Mutating a nanobody against an MmcQ/YjbR family protein

The target is an MmcQ/YjbR family DNA-binding protein from Paenibacillus.

Target sequence: MNIAEARAIALALPGTEETDHGGKPSFRVNGKIFAIIQADGRTLTVKTTKEERALLASAKPETYGVPEGFAHLSYMHVRVETAEAGQVRELIEAAWGWVAPKKAVRAYFER

Starting nanobody, numbered sequentially along the chain: QVQLQESGGGLVQAGESLRLSCAASGGTFVVRIMGWFRQAPGKEREFVASIRRYTKIAYAMDFVKGRFTISRDNSKNTLYLQMNSLKPEDTAVYYCAAGYAPRNFGSAEDYDYWGQGTQVTVSS

The two are predicted to dock like this:
């Protein structure tokens, strides 16, 4: 998967707005960020849990990483070009589910 | 609507093994996470294990680690729980659960669909 495809997945999620975050594209629902495209144009940073991040970074360290200097925040770097496309979609959808209303999440998946 | 049907429960002796299955059906959509909860008489429903569809990341409670293994076969839309070295304390109704984007995978309210449950009884 490339970064343009990952961006398209994020923007297709209900209520998503793309805004600037320190010179980087960010994706939000009701002002709450769930994903950021990093300056390299190949890394997507997604909201997650520290537990999931630890498991993924251990299993596939070439793909999943802890943001340097930000381990205390529950975000994960995803190198989209080395990731499985289904995994990237699942992670973007899960990140969005953290910030979107539960009713909207259910409606999206049941469409 | 997603429908979940558990099977594989029964009566076994302590130390034996049992494999639970949960078949998911209905709708045209794909649930992202599936898991097992259990409820013993007079106790609250407790999380056992869950697994994501695509990353295959599995979460399990410490009290079952090393004894229980969760897996899923996405081609059959079926979830499994292999339970080894069973103890009387594992006696409970085991429920299959499914959801899309749970914020707390150990929390029952984050799962949208539930099976009817299958009884597991472990005699000493």

All structures and mutational effects described here come from computer prediction, not from measurement.

1. Y59T and R103L together are predicted to be harmful. In the starting nanobody, Tyr59 of CDR2 hydrogen bonds to target Glu52, while Arg103 of CDR3 rests against target Trp98 and hydrogen bonds to the backbone of Gly97, Trp98 and Ala100. The mutant cannot be placed reliably on the target. Leucine has no side-chain donor and threonine has less reach than tyrosine, so either mutation could be responsible. The starting design remains the baseline.

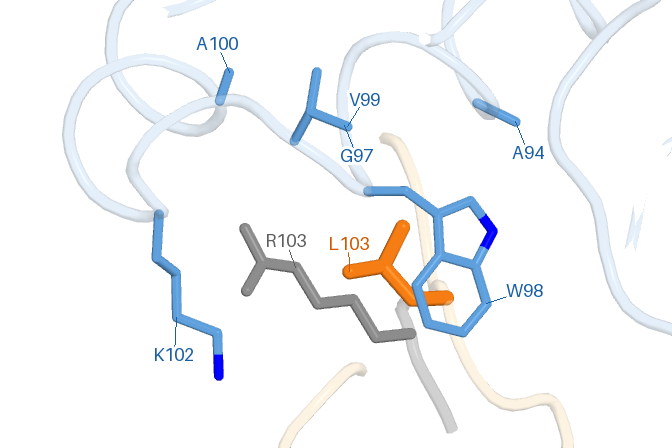
R103L beside target Gly97, Trp98 and Ala100, with the old side chain in gray, the new one in orange and target residues in blue. Throughout, dashed lines are the polar contacts of just the one model drawn; the text goes by what most predictions agree on, which may be fewer bonds.

2. G106R is expected to enhance affinity greatly. Gly106 in CDR3 has no consistent contact with the target, whereas arginine forms a salt bridge with target Glu51. Elsewhere, binder Tyr100 gains a hydrogen bond to target Glu110. The likely benefit is that a long, positive side chain reaches an acidic group that glycine cannot engage. This mutant becomes the baseline.

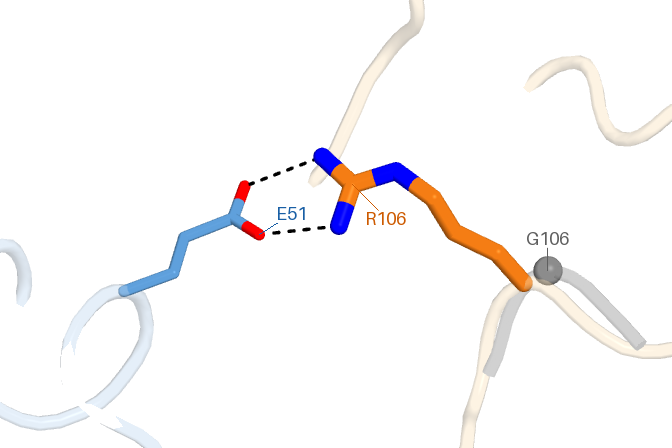
G106R and target Glu51.

3. With R103K, predicted binding is reduced. Lysine lies against target Gly97 and Trp98 but makes none of arginine's backbone hydrogen bonds, and a new backbone hydrogen bond between binder Glu109 and target Lys102 does not make up the difference. Both side chains are positive, but arginine's broad guanidinium group can probably span neighboring carbonyls more easily. Arg103 stays.

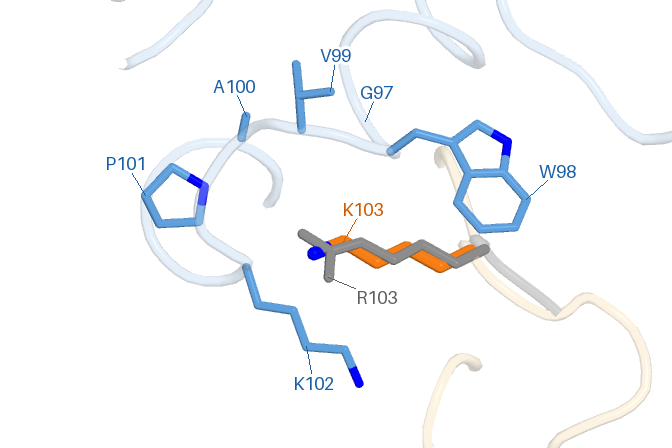
R103K near target Gly97, Trp98 and Ala100.

4. Y59L is computed to be favorable. Tyrosine touches target Glu51, Glu52 and Leu55 and hydrogen bonds to Glu52; leucine keeps only the packing against the two glutamates. Binder Ile57 trades its contact with target Leu55 for one with Glu52, and binder Arg52 stops packing against that glutamate. The hydroxyl is evidently dispensable, and a smaller aliphatic group may fit better against the glutamates' carbon chains. Leu59 joins Arg106 in the baseline.

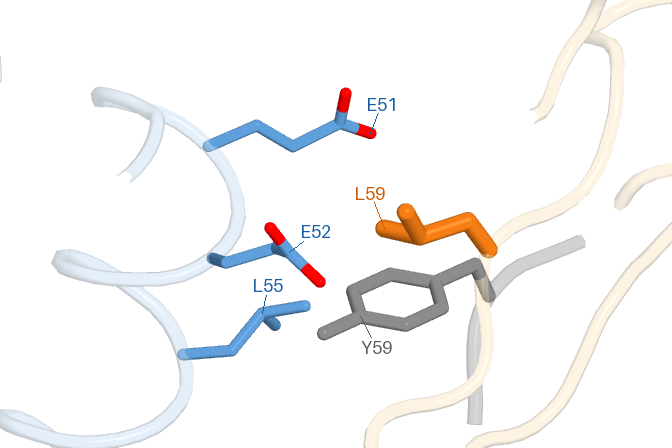
Y59L with target Glu51, Glu52 and Leu55.

5. A101F is predicted to be harmful. Ala101 in CDR3 only grazes target Glu93, Ala94, Gly97, Val105 and Phe109. Phenylalanine presses against the last four and Trp98, and binder Arg52 regains its packing with target Glu52. However, binder Asp110 loses its salt bridge to target Lys102, and binder Tyr113 its hydrogen bond to target Glu110. The ring may fill this largely nonpolar patch at the cost of displacing the rest of CDR3. Alanine is retained.

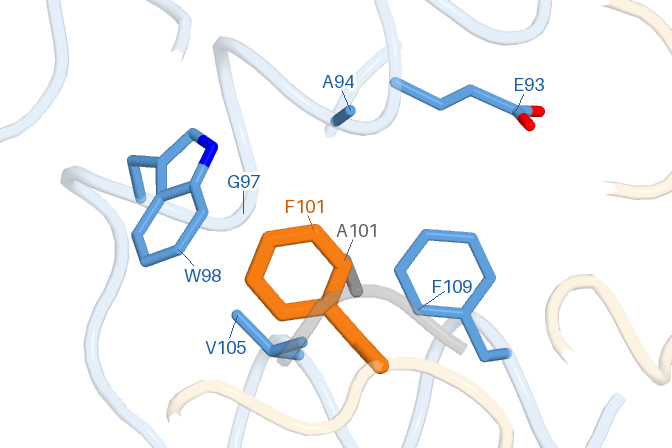
A101F among target Ala94, Gly97, Trp98, Val105 and Phe109.

6. R52K is expected to reduce affinity sharply. In CDR2, lysine forms the same salt bridge with target Glu52 as arginine and likewise lies against Glu90, so the contacts do not explain the loss. The baseline keeps Arg52.

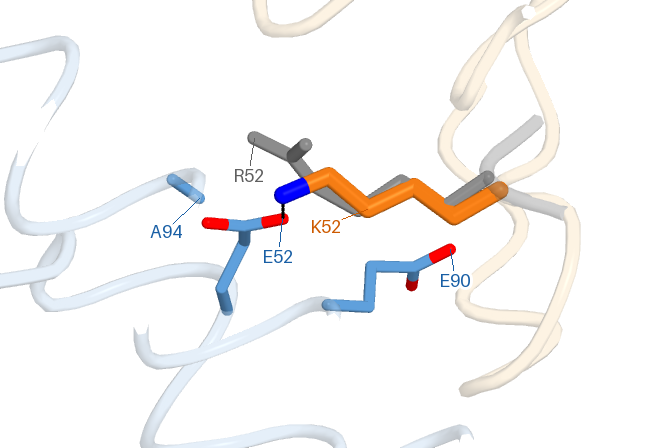
R52K with target Glu52, Glu90 and Ala94.

7. R103K, now in the presence of Leu59, is computed to be strongly unfavorable. Lysine still touches target Trp98, but the hydrogen bonds to the backbone of Gly97, Trp98 and Ala100 disappear. As in mutant 3, keeping the charge without these bonds appears insufficient, and the mutation is dropped.

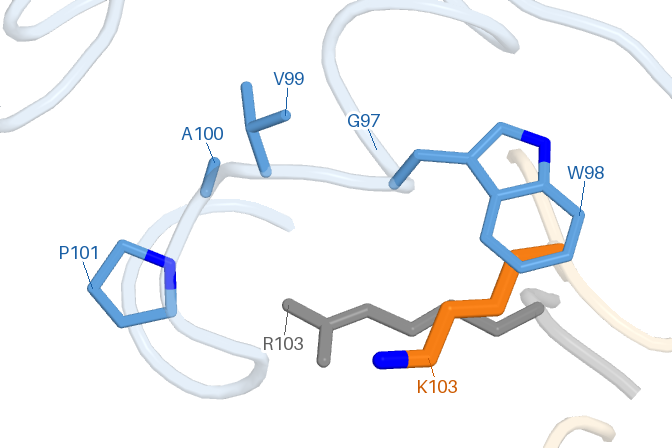
R103K alongside target Gly97, Trp98 and Ala100.

8. Predicted binding is reduced by D110N. Asp110 in CDR3 forms a salt bridge with target Lys102, while asparagine makes no lasting target contact. Because the two side chains are nearly the same size, the negative charge is probably what matters. Aspartate stays.

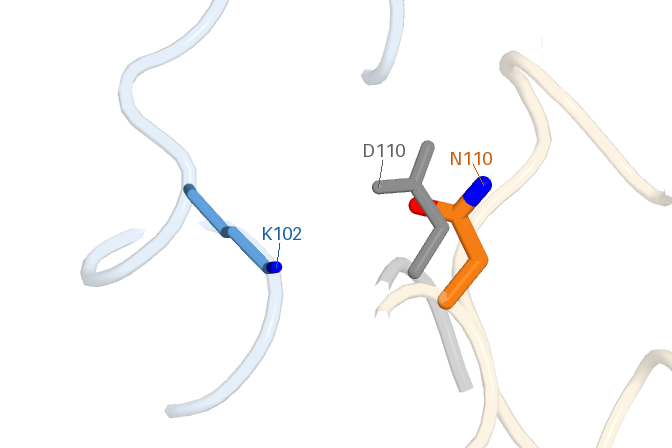
D110N and target Lys102.

9. The pair R53N and Y100R is predicted to be very harmful. In CDR2, Arg53 makes a backbone hydrogen bond to target Glu90, which asparagine merely brushes. In CDR3, Tyr100 lies against target Phe109 and Glu110 and hydrogen bonds to the latter; arginine keeps only the packing with Glu110. Binder Ala101 and Pro102 gain contact with target Phe109, and Pro102 with Ala94, but binder Tyr54 loses target Gln87 and Arg103 loses its bond to the Trp98 backbone. Both loops are disturbed, so the blame cannot be assigned, and neither mutation is kept.

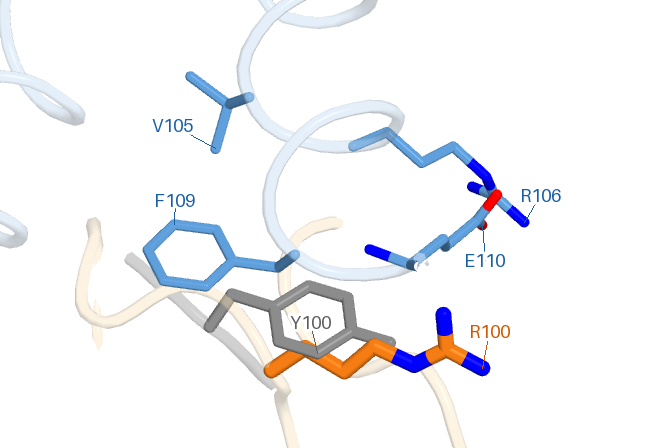
Y100R near target Arg106, Phe109 and Glu110.

10. A58E is computed to be highly unfavorable. Ala58 in CDR2 lightly touches target Leu55, and glutamate finds no stable partner, although binder Phe29 gains contact with target Phe109 and Glu110. These changes do not account for so large a loss. One possibility is that extra negative charge is poorly tolerated on a loop facing an acidic surface. Ala58 is retained.

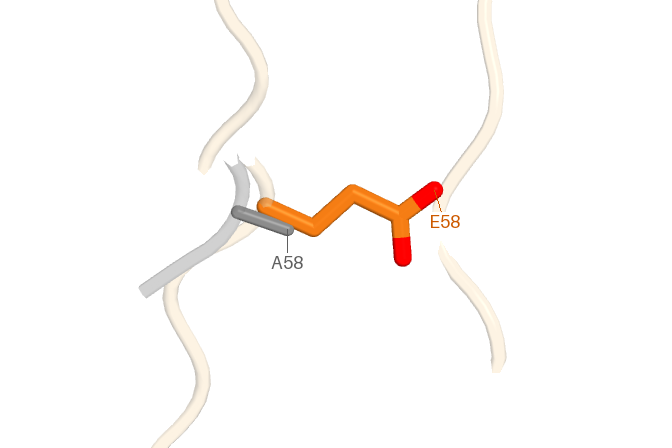
A58E, with no target residue close enough to be drawn.

11. R103D is expected to reduce affinity severely. No reliable binding geometry emerges for this mutant. Arginine's partners, target Gly97, Trp98 and Ala100, lie where a helix ends and a loop begins, a place where exposed carbonyls generally favor positive donors. Aspartate is short and negative and would probably be repelled. The baseline is unchanged.

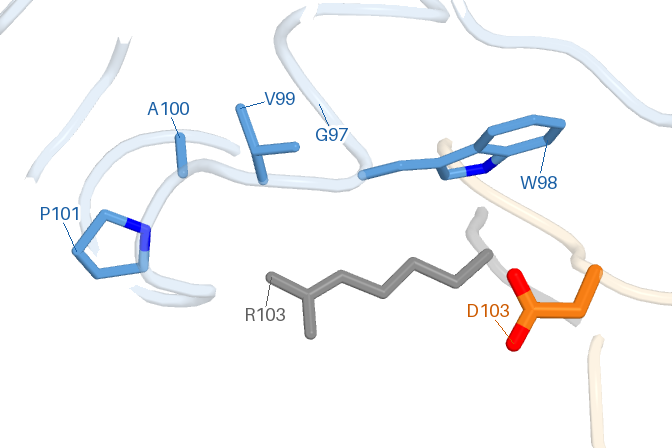
R103D near target Gly97, Trp98 and Ala100.

12. With Y100T, predicted binding is greatly reduced. Threonine still touches target Phe109, now joined by binder Ala101, but loses both the packing and the hydrogen bond with target Glu110. Other CDR3 links also fail: Arg103 to the target Trp98 backbone, Asp110 to target Lys102, and Tyr113 to target Glu110. Together with mutant 9, this suggests that tyrosine's ring and far-reaching hydroxyl help position the whole loop. Tyr100 stays.

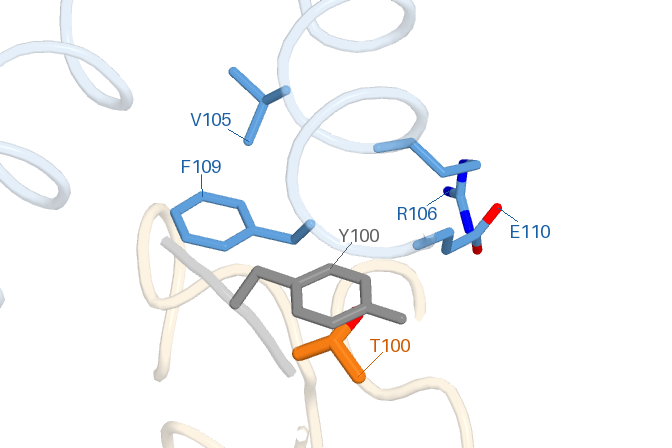
Y100T with target Arg106, Phe109 and Glu110.

13. T55S is predicted to be very harmful. Thr55 in CDR2 nestles against target Leu56, Gln87 and Leu91 and hydrogen bonds to Glu90 through both backbone and side chain. Serine keeps only the Gln87 contact, and binder Tyr54 loses its backbone hydrogen bond to that residue. Serine has the hydroxyl but lacks the methyl group, which probably seats threonine against the leucines and aligns the hydrogen bonds. Threonine is kept.

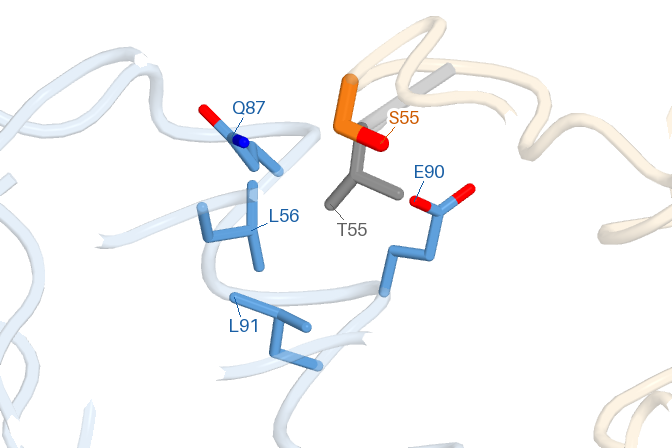
T55S among target Leu56, Gln87, Glu90 and Leu91.

14. Combining L59I with R103K is predicted to be helpful. Isoleucine lies against target Glu51 and Glu52 just as leucine does. Lysine touches target Trp98 and this time hydrogen bonds to the backbone of Trp98 and Ala100, though not Gly97. This mutant differs from mutant 7 only at position 59, so isoleucine appears to make Lys103 workable, perhaps through a subtle shift in docking. L59I is not tested with Arg103, so nothing shows that lysine itself is an improvement. Both mutations enter the baseline, alongside Arg106.

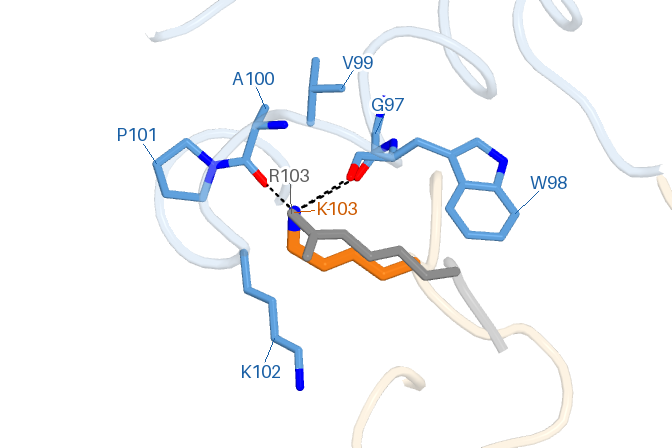
R103K next to target Gly97, Trp98 and Ala100.

15. On this baseline, R52K is computed to be strongly unfavorable. Lysine again preserves the salt bridge to target Glu52 and the contact with Glu90. The losses lie elsewhere: binder Ile59 leaves target Glu52, Lys103 loses its bond to the target Ala100 backbone, and Asp110 separates from target Lys102. Given mutant 6 as well, arginine's shape seems to matter beyond its charge. Arg52 remains.

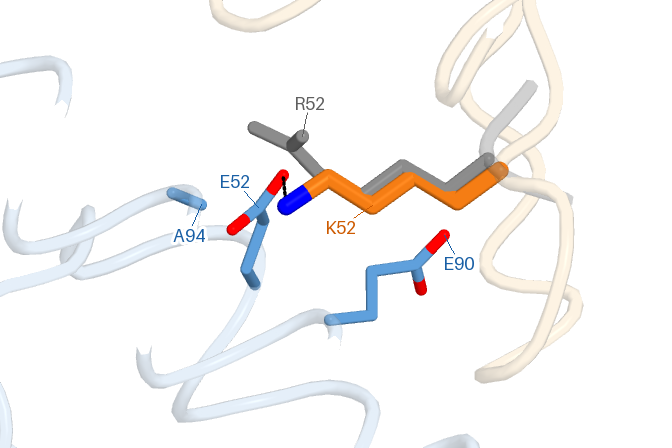
R52K beside target Glu52, Glu90 and Ala94.

16. A101F, repeated on the same baseline, is expected to reduce affinity substantially. The ring makes firmer contact than alanine with target Ala94, Val105 and Phe109. Meanwhile, binder Tyr100 loses its hydrogen bond to target Glu110, Lys103 its bond to the target Trp98 backbone, and Ile59 its contact with target Glu52. The casualties differ from those in mutant 5, but again suggest that added bulk unseats other residues. The mutation is discarded.

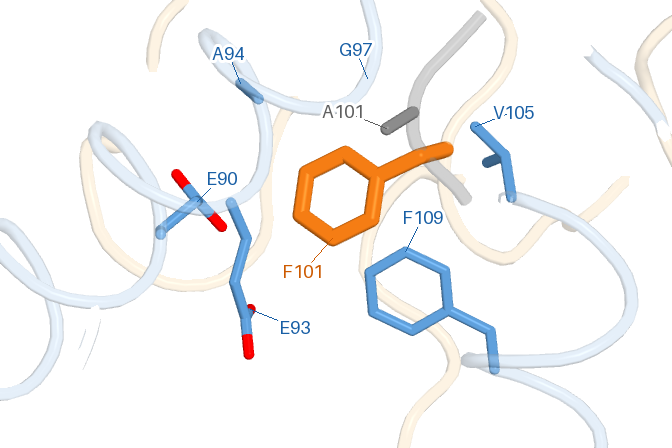
A101F near target Ala94, Val105 and Phe109.

17. When K56R accompanies A101F, predicted binding is greatly reduced. Neither lysine nor arginine at CDR2 position 56 holds a contact with the target. Phe101 lies against target Ala94, Gly97, Trp98 and Val105, while binder Tyr100 loses its packing with target Arg106 and its bond to Glu110, and Ile59 leaves target Glu52. Mutant 16 shows that A101F alone suffices for a large predicted loss, and K56R does not rescue it. Neither is carried forward.

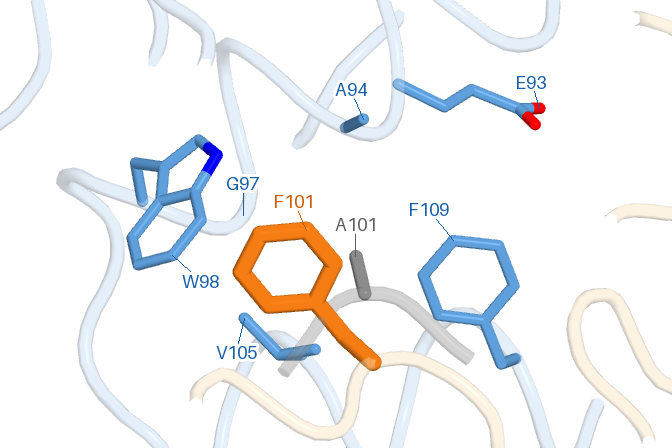
A101F with target Ala94, Gly97, Trp98 and Val105.

18. K103E is predicted to be severely harmful. Lysine's hydrogen bonds to the backbone of target Trp98 and Ala100 require a donor that glutamate lacks, and the modelled complex becomes uncertain. Since the longer acid fares as poorly as aspartate in mutant 11, charge is a likelier problem than reach. Lys103 stays.

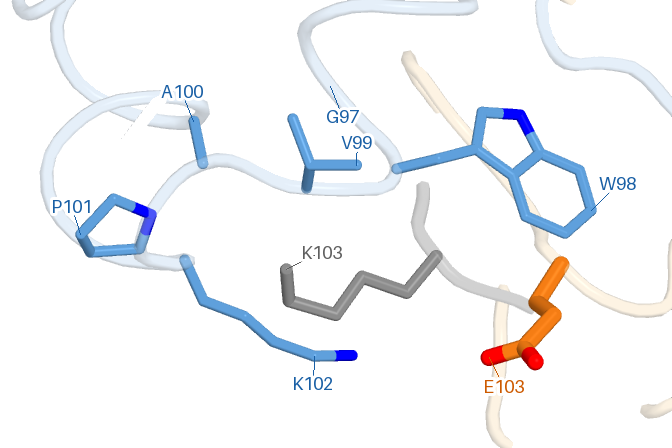
K103E near target Trp98, Ala100 and Lys102.

19. A101L is computed to be very unfavorable. Leucine fits against target Ala94, Gly97, Trp98 and Phe109 more closely than alanine does. Yet binder Lys103 loses its bond to the target Trp98 backbone, Asp110 its salt bridge to target Lys102, and Ile59 its contact with target Glu52. An aliphatic group thus behaves like the aromatic one, pointing to size as the difficulty. Ala101 is retained.

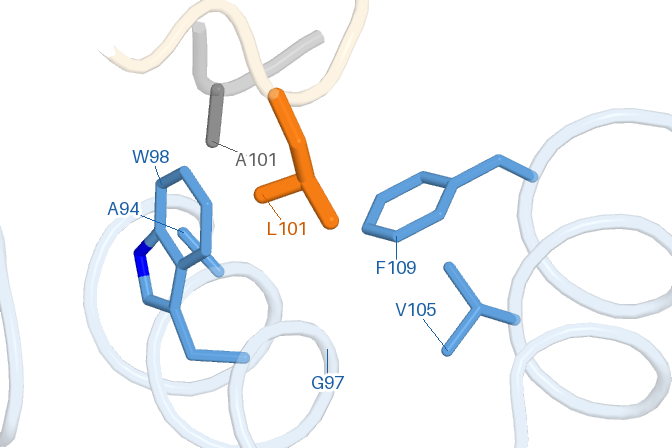
A101L among target Ala94, Gly97, Trp98 and Phe109, with the old binder superimposed on the new pose.

The best design is mutant 14, which carries Y59I, R103K and G106R relative to the start. Its interface is modelled with confidence, and its predicted binding is greatly improved over that of the starting nanobody.

Final sequence: QVQLQESGGGLVQAGESLRLSCAASGGTFVVRIMGWFRQAPGKEREFVASIRRYTKIAIAMDFVKGRFTISRDNSKNTLYLQMNSLKPEDTAVYYCAAGYAPKNFRSAEDYDYWGQGTQVTVSS

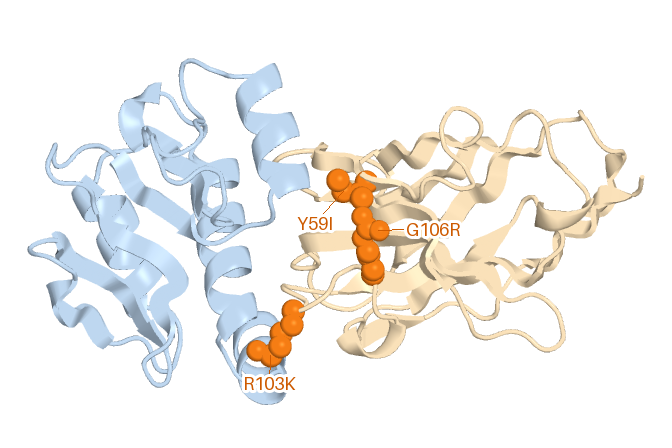
The final complex, with the target in pale blue, the binder in pale orange and the side chains that differ from the start as orange spheres.

On this target, the predictions favor a binder that pairs charges along a mostly helical, glutamate-rich surface. Binder positions 52 and 106 are best as arginines, meeting target Glu52 and Glu51, with an aliphatic residue at 59 against those same glutamates. Position 55 calls for threonine, which touches target Leu91 and, with the backbone of binder Arg53 and Tyr54, holds target Glu90. In CDR3, the preferences are tyrosine at 100 against target Phe109 and Glu110, a small residue at 101, and aspartate at 110 opposite target Lys102. Position 103 needs a positive donor for the target backbone around Trp98 and Ala100: arginine serves, while lysine succeeds here only alongside Ile59. Binder Arg32 and Tyr113 also engage target Glu93 and Glu110, respectively, but their importance is untested.

The predictions argue against acidic residues at binder positions 58 and 103, and against bulk at 101, where extra contact comes at the expense of polar bonds elsewhere. They also caution against treating R52K, T55S or D110N as safe simply because the side chains look alike.